# A minibinder against a bacterial class I/II-fold aminotransferase

The target was a bacterial pyridoxal phosphate-dependent enzyme of the aminotransferase class I/II fold.

Target sequence: MARPTRILLADDVALPETLAIYESFSKKRELMIARTRAMGMHLDREPDGTFYCFVSLRDLPEPLTDGMAFFRAALEKKVICVPGRFFDVNPGQRRAPHWSRFRQYVRLSFGPEIAEVERGLDRLEAMIREA

Starting binder sequence: DGLSEEEEIEEIFELVERQMERKEDAQDRNQELMQKVYEDYLEESDDKDLEKFEEEMEKIMKKQEKYLEKFFNRMKKKIKDMVKELNEDYTFLA

A model of the two together, with the target as the first chain:
């Protein structure tokens, strides 16, 4: 309730421009969510209003279930993402491959222009299909 | 420069891996420090100084936050610079 009210009440005179900006980001958000799910990735929670999706790799083909391996493979397909280990601020003991709770995650941004987001997603889809 | 695209990609990956391990080592040391502060607090008699404990923990956590912010910014800039020298056809979903 409060969030929609805040958006609608904050900028009475600038509403058309605010809606256009919001619709552009909503399209990219929906594209990212739909395409990542279609590739076999999972979102444990919805994006929090930023331009990022934190996705689980747990059901992808090996070795793409590992965030560092995914990062390497994506780099070879000319896509830069962020391994989930970057965001683990409490990694615990590092005695085994499972020491990071985020090792099977990556973060993907949909901040770029929609054509660039689509190109990156096409490359990731091809990467996963070829795995 | 004299490096192939495959060699440069390997350098990027190795850089990320080394820096990630360095970050994780620093976080392990940070966690050991936080554990020690917590153990010192538990060993106090009645009238434990909760404010001191909270201040020490907050200081440690803020230092780690600053380190992680600098780490993320440095890594993104380095990767961007290295990839830019290779080919501007990279897509940044980072």
């Amino acid at each position: 309730m409060a969030r929609p009210t805040r958006i609608l009440l904050a900028d009475d005179v600038a509403l058309p421009e605010t809606l256009a900006i919001y619709e552009s980001f909503s399209k990219k958000r929906e594209l990212m969510i739909a395409r990542t799910r279609a590739m076999g990735m999972h979102l444990d929670r919805e994006p929090d209003g930023t331009f990022y999706c934190f996705v689980s790799l747990r059901d992808l083909p090996e070795p793409l279930t590992d965030g560092m391996a995914f990062f390497r493979a994506a780099l070879e397909k000319k896509v830069i993402c962020v391994p989930g280990r970057f965001f683990d601020v409490n990694p615990g003991q590092r005695r085994a491959p499972h020491w990071s709770r985020f090792r099977q995650y990556v973060r993907l941004s949909f901040g770029p222009e929609i054509a660039e987001v689509e190109r990156g997603l096409d490359r990731l889809e091809a990467m996963i299909r070829e795995a | 420069d004299g490096l192939s695209e495959e060699e440069e990609i390997e350098e990027i990956f190795e850089l990320v891996e080394r820096q990630m391990e360095r970050k994780e080592d620093a976080q392990d040391r940070n966690q050991e420090l936080m554990q020690k502060v917590y153990e010192d607090y538990l060993e106090e008699s009645d009238d434990k100084d909760l404010e001191k404990f909270e201040e020490e923990m907050e200081k440690i956590m803020k230092k780690q936050e600053k380190y992680l912010e600098k780490f993320f910014n440095r890594m993104k800039k380095k990767i961007k610079d290295m990839v830019k020298e290779l080919n501007e056809d990279y897509t940044f979903l980072a």

The 94-residue binder had two helices and a C-terminal tail. Helix 1 lay across the target's M68, F71, R72, L75, R85 and F86, and helix 2 met its F86 and F87. The tail ran along target residues K78 to C81, pairing backbone to backbone and reaching R119 and R123.

All structures and binding effects described here were computed, not measured. Each variant was made from the best binder so far, called the parent sequence, and compared with it.

## The tail and helix 1

Variant 1 changed F to V at position 92 and L to F at position 93. F92 had rested on target I80, and L93 on target V79 and G120. The edits rendered the binder more potent in the prediction, and both entered the parent sequence. V92 still met I80, while F93 kept the backbone hydrogen bonds and also reached target M32, L108, V117, L121 and L124. The ring probably filled a hydrophobic pocket more completely, although neither edit was tested alone.

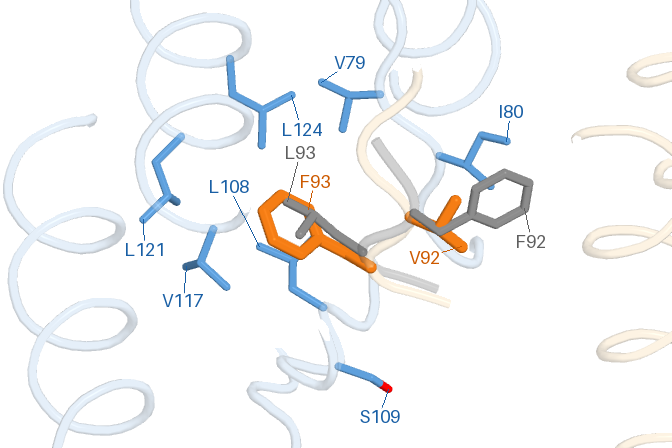
L to F at position 93 and F to V at position 92 near target V79, I80, L108 and V117, with old side chains gray, new ones orange and target residues blue. In every panel, a dashed line is a polar contact in that particular model; the text follows the consensus of the predictions, so the two can differ.

Variant 2 changed K to D at position 23 and A to F at position 94. K23 had hydrogen-bonded to the backbone of target R85 and D88, and A94 had grazed target I80 and V82. With these edits, binding was predicted to be compromised. F94 settled against target I80, V82 and F86, but D23 lost the hydrogen bonds. Aspartate cannot donate to backbone carbonyls as lysine does, which may have outweighed the added packing.

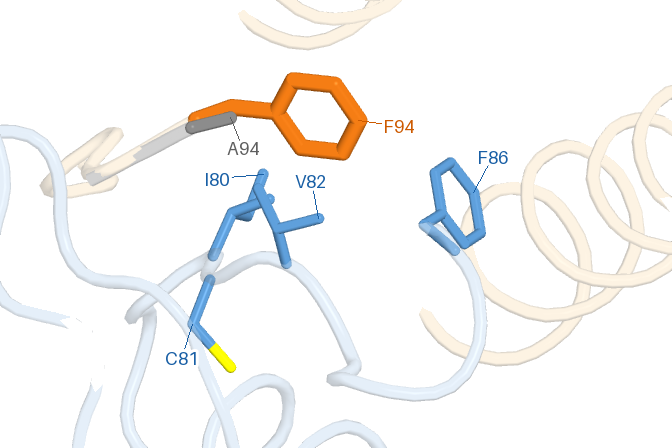
A to F at position 94, with target I80, C81, V82 and F86.

Variant 3 changed E to K at position 5 and E to Q at position 24. E5 had brushed target K78, while E24 had formed a salt bridge with target R85 and a hydrogen bond with H98. This yielded a binder predicted to grip less firmly than the parent sequence. K5 only skimmed target E76, and Q24 found no stable partner. Removing negative charge near basic target residues was a plausible cause.

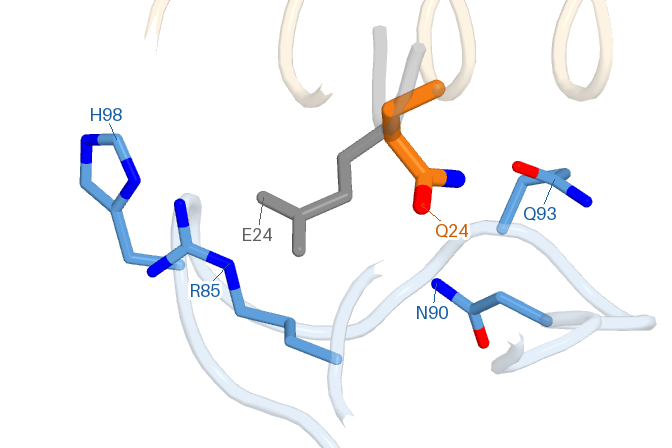
E to Q at position 24, with target R85, N90, Q93 and H98.

## The tail and helix 2

Variant 4 changed Y to D at position 90, where the ring had lain against target K78 and I80. Introducing this edit lowered predicted binding sharply, and no reliable bound structure emerged. A short, charged side chain presumably could not cover I80 and the aliphatic stem of K78, whatever its attraction to the lysine's tip.

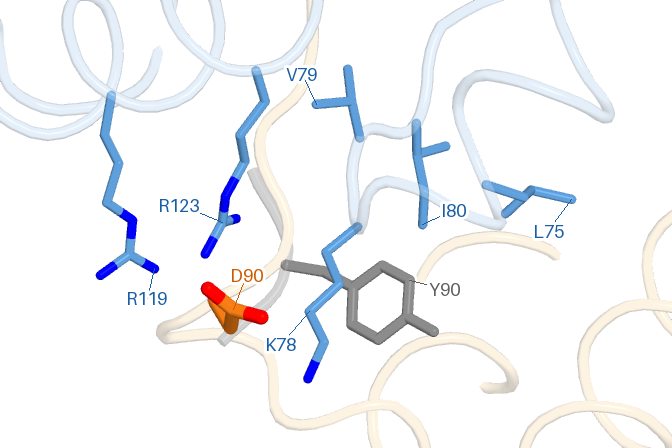
Y to D at position 90, overlaid on the earlier pose, with target K78, I80 and their neighbors.

Variant 5 changed M to Q at position 75, which had contacted target F86. The edit rendered the binder less potent in the model. Q75 still touched F86, but a polar amide probably suited that aromatic surface less well than methionine.

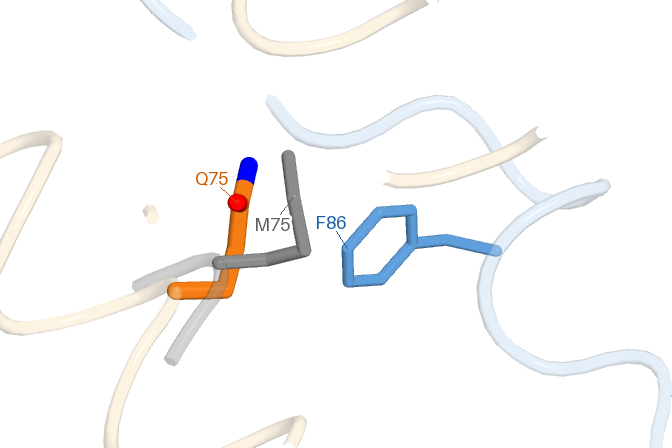
M to Q at position 75, with target F86.

Variant 6 changed F to L at positions 72 and 93. Binder F72 had leaned on target F86, and F93 had occupied the hydrophobic pocket. If both edits were made, the model suggested, binding would be compromised. L72 touched target F86 and F87, whereas L93 retreated to target V79 and G120. This mirrored variant 1 and supported the case for a ring at 93, though L72 may have contributed.

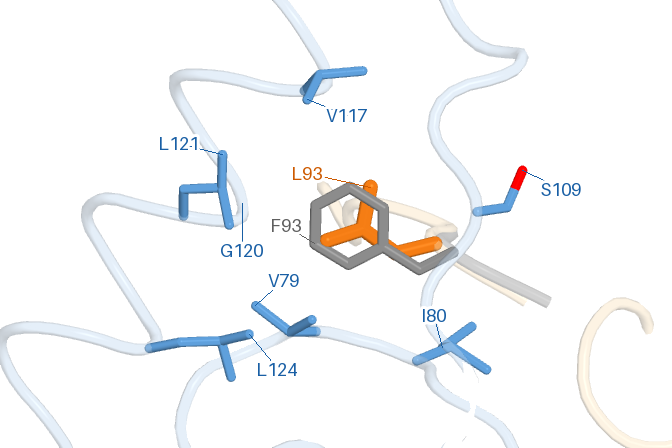
F to L at position 93, with target V79, V117, G120, L121 and L124.

## The face of helix 1

Variant 7 changed E to Q at position 10 and E to Y at position 24. The glutamates had formed salt bridges with target R72 and R85, respectively. The resulting binder was predicted to grip far less firmly and could not be placed with confidence. Losing both charge pairs was a likely reason, but their shares could not be separated.

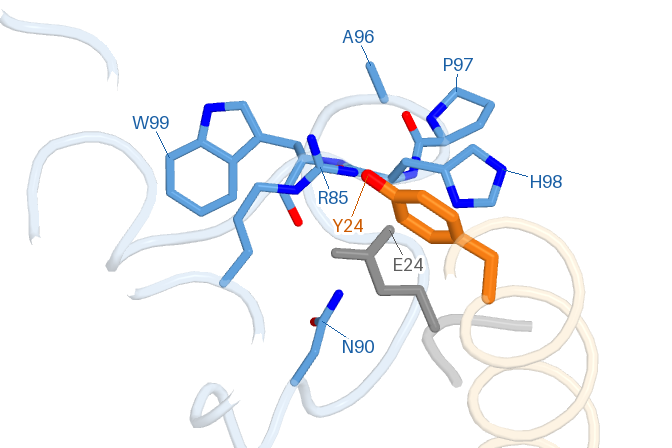
E to Y at position 24, overlaid on the earlier pose, with target R85, N90, H98 and W99.

Variant 8 changed M to E at position 20, which had nestled against target P83, R85 and F86. Introducing glutamate greatly lowered predicted binding and left the complex uncertain. Although R85 was close, burying a carboxylate beside proline and phenylalanine probably cost more than a salt bridge could repay.

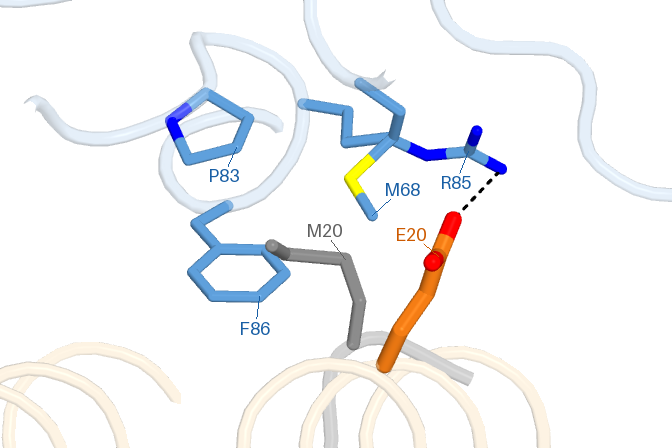
M to E at position 20, with target M68, P83, R85 and F86.

## The start of the tail and the helix surfaces

Variant 9 changed D to Q at position 89. The aspartate had made salt bridges with target K78, R119 and R123. The edit rendered the binder less potent by prediction. Q89 hydrogen-bonded to K78 and kept a backbone bond to R123, but a neutral amide was apparently a poor substitute for an acid in this basic cluster.

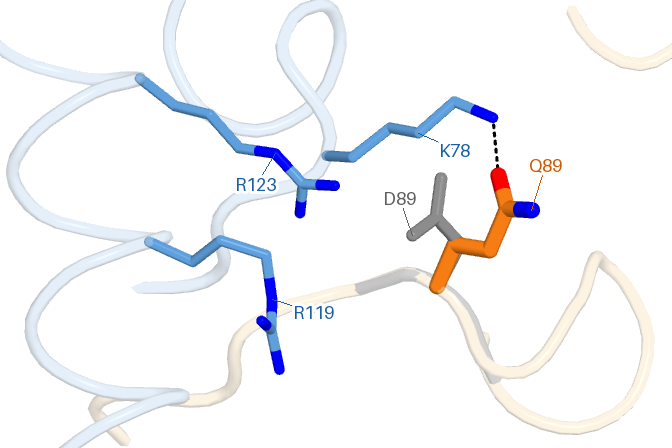
D to Q at position 89, with target K78, R119 and R123.

Variant 10 changed F to M at position 71 and Y to Q at position 90. Binder F71 had packed against target F86, and Y90 against target K78 and I80. With both edits, modelled binding was severely compromised. M71 scarcely reached F86, and Q90 kept K78 but lost I80. This fitted the apparent need for a ring at 90, although the loss at 71 could also have mattered.

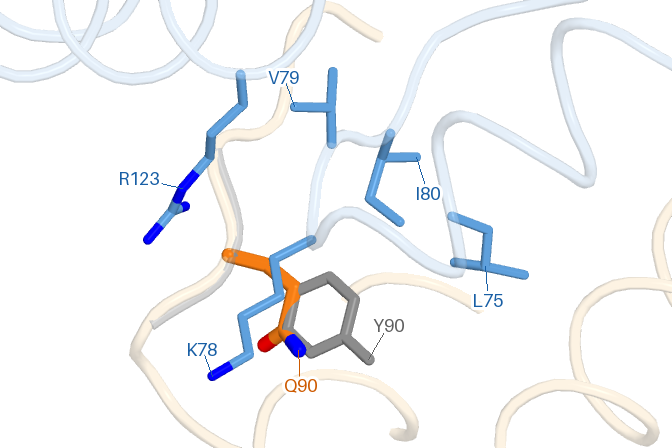
Y to Q at position 90, with target L75, K78, V79, I80 and R123.

Variant 11 changed D to N at position 25 and D to Y at position 89. D25 had only grazed target H98, while D89 had engaged the basic cluster. The pair yielded a binder expected to hold the target less firmly. N25 made no lasting contact, and Y89 retained only a backbone hydrogen bond to target R123. As in variant 9, the missing charge at 89 was the likely cause.

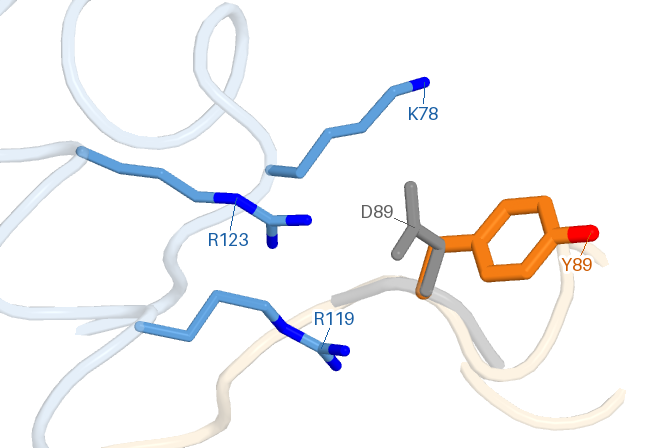
D to Y at position 89, with target K78, R119 and R123.

Variant 12 changed E to Y at position 10 and M to Y at position 75. E10 had paired with target R72, and M75 had touched target F86. Introducing the tyrosines lowered predicted binding steeply, with no dependable binding geometry. The lost salt bridge, crowding at 75, or both could have been responsible.

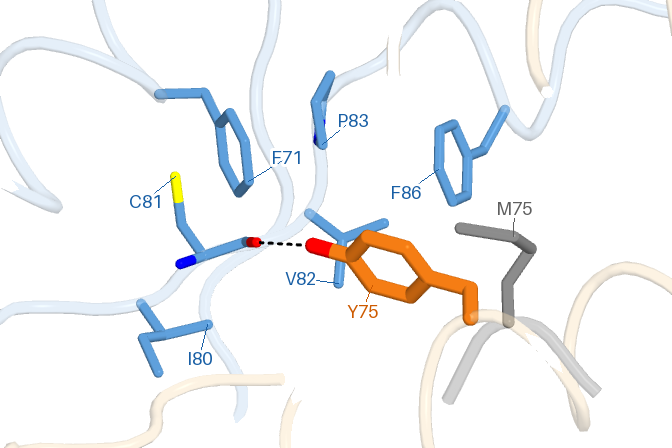
M to Y at position 75, with target F71, I80, V82, P83 and F86.

Variant 13 changed I to L at positions 9 and 79. I9 had rested on target L75 and E76, and binder I79 had just reached target I80. These edits rendered the binder less potent in the calculation. Both leucines kept the same partners, so the contacts did not explain the decline.

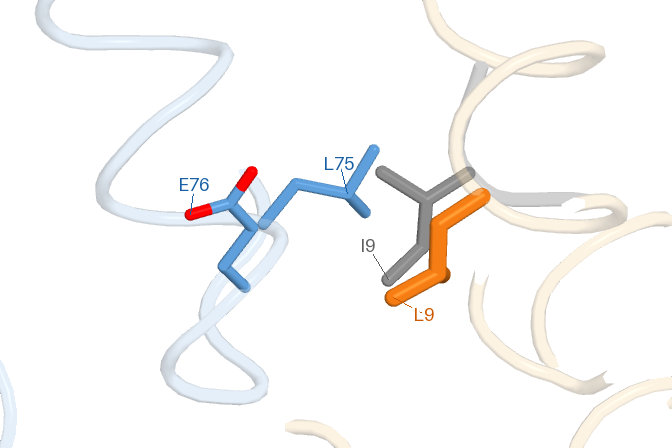
I to L at position 9, with target L75 and E76.

## The chain end and the rim

Variant 14 changed A to I at position 94. The alanine had made only glancing contact with target I80, V82, R107 and S109. With this edit, binding was predicted to improve, and I94 joined the parent sequence. It packed against I80 and V82, and its backbone hydrogen-bonded to S109. A branched aliphatic side chain seemed to fill space that alanine had left open. The phenylalanine in variant 2 had also packed here, but the accompanying edit at 23 obscured its effect.

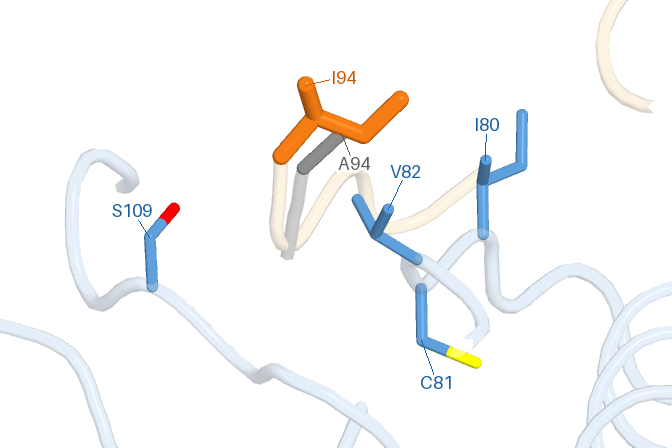
A to I at position 94, with target I80, C81, V82 and S109.

Variant 15 changed D to K at position 25 and V to A at position 92. D25 by now had no persistent target contact, and V92 lightly touched target I80 and P112. This yielded a binder predicted to grip less firmly. K25 stayed unengaged and A92 packed on I80, while binder F93 lost a hydrogen bond to target S109. Alanine may have supported the extended tail less well than valine, but the contacts gave no clear answer.

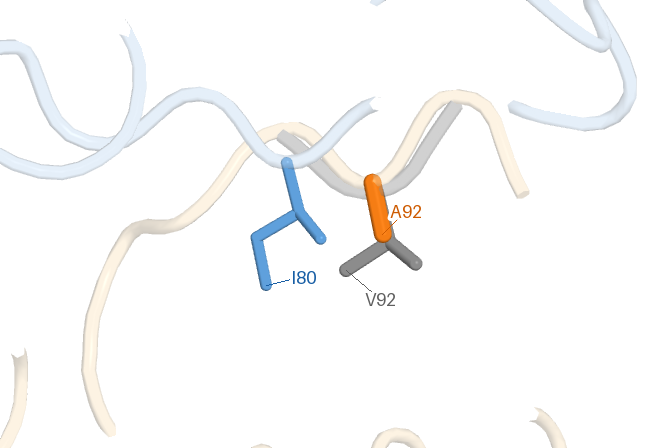
V to A at position 92, with target I80.

Variant 16 changed E to K at position 21 and Q to K at position 64. These residues had skimmed target R85 and V89, respectively. Introducing the lysines left predicted binding about the same, and the parent sequence was retained. K21 remained peripheral, and K64 hydrogen-bonded to the backbone of V89. Both positions were probably exposed enough to tolerate a change of charge.

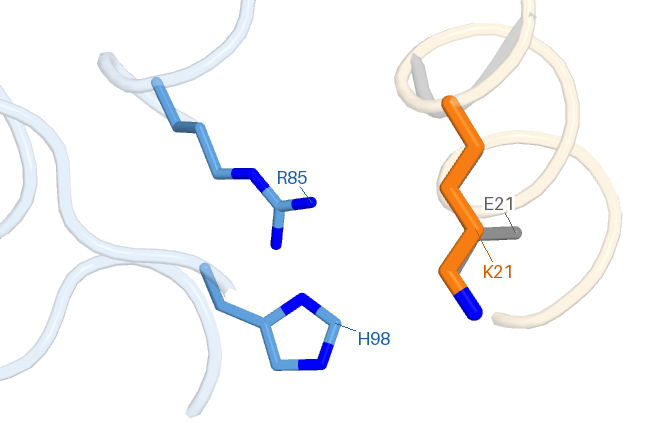
E to K at position 21, with target R85 and H98.

Variant 17 changed F to Y at position 13 and M to W at position 34. F13 had packed against target M68, F71 and R72, while M34 had no regular target contact. The edits rendered the binder more potent in the prediction, and both were carried into the parent sequence. Y13 kept the same partners and W34 stayed off the target. Binder Q19 and L68 gained contact with target F86 and V89, respectively, hinting at a small shift in fit that could not be assigned to either edit.

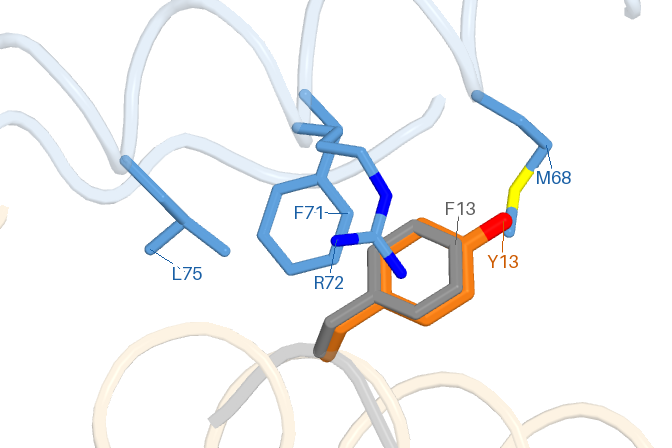
F to Y at position 13, with target M68, F71, R72 and L75.

Variant 18 again changed Y to D at position 90, where tyrosine still covered target K78 and I80. If the edit were made in this parent sequence, binding was expected to be badly compromised. No trustworthy complex was obtained, suggesting that the gains elsewhere could not replace the ring.

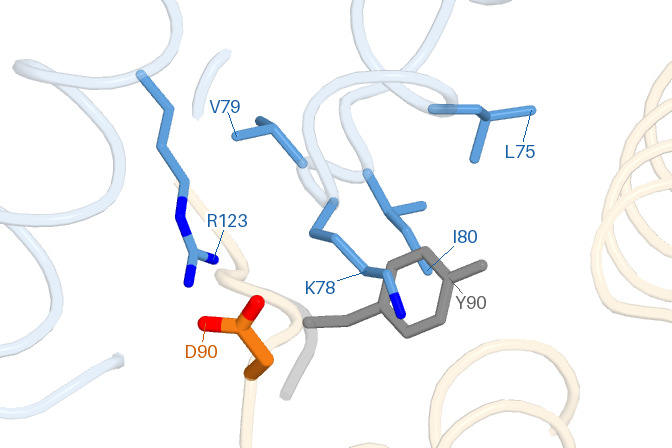
Y to D at position 90, overlaid on the earlier pose, with target L75, K78, I80 and R123.

Variant 19 changed Q to E at position 31 and F to Y at position 72. Q31 had brushed the target loop from N90 to G92, and binder F72 had packed against target V82, F86, F87 and R107. The resulting binder was predicted to grip about as firmly, and the edits were not kept. E31 stayed at the edge. Y72 hydrogen-bonded to R107 but lost V82, perhaps an even trade.

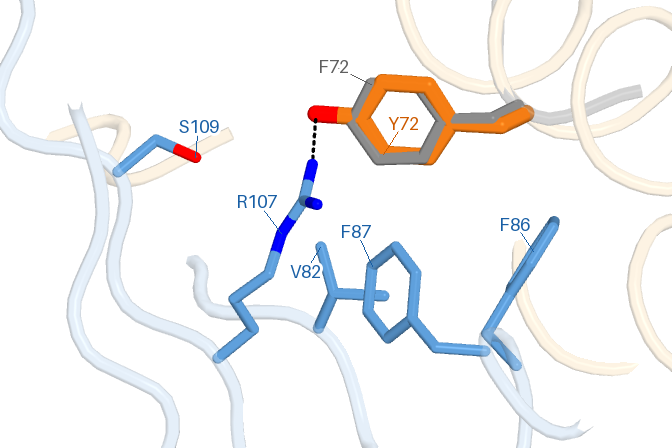
F to Y at position 72, with target V82, F86, F87, R107 and S109.

## The whole interface

The best design was variant 17, which differed from the start by Y13, W34, V92, F93 and I94. It was predicted to bind far better than the starting binder, with a confidently modelled interface.

Final binder sequence: DGLSEEEEIEEIYELVERQMERKEDAQDRNQELWQKVYEDYLEESDDKDLEKFEEEMEKIMKKQEKYLEKFFNRMKKKIKDMVKELNEDYTVFI

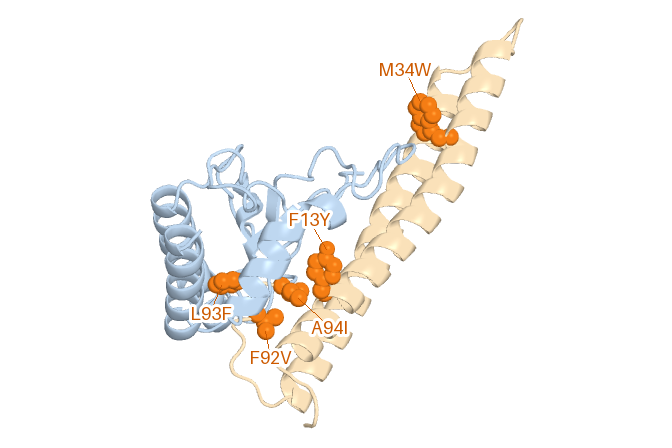
The final complex, with the target pale blue, the binder pale orange and side chains that differ from the start as orange spheres.

The predictions favored a tail paired with the target backbone and anchored by hydrophobic side chains: tyrosine at binder position 90 over target K78 and I80, phenylalanine at 93 in the pocket by target L108 and V117, and isoleucine at 94 against target I80 and V82. On the helices, they favored methionine at 20 and 75 and an aromatic ring at 72 around target F86, with another ring at 13 against target M68, F71 and R72.

Around this core, they favored aspartate at binder position 89 near target R123 and, on the evidence of paired edits, glutamates at 10 and 24 facing target R72 and R85, and lysine at 23. Rim positions 21, 31 and 64 appeared tolerant. The changes to avoid were small polar or charged replacements at 20, 75 or 90, and the removal of acids that faced the target's arginines.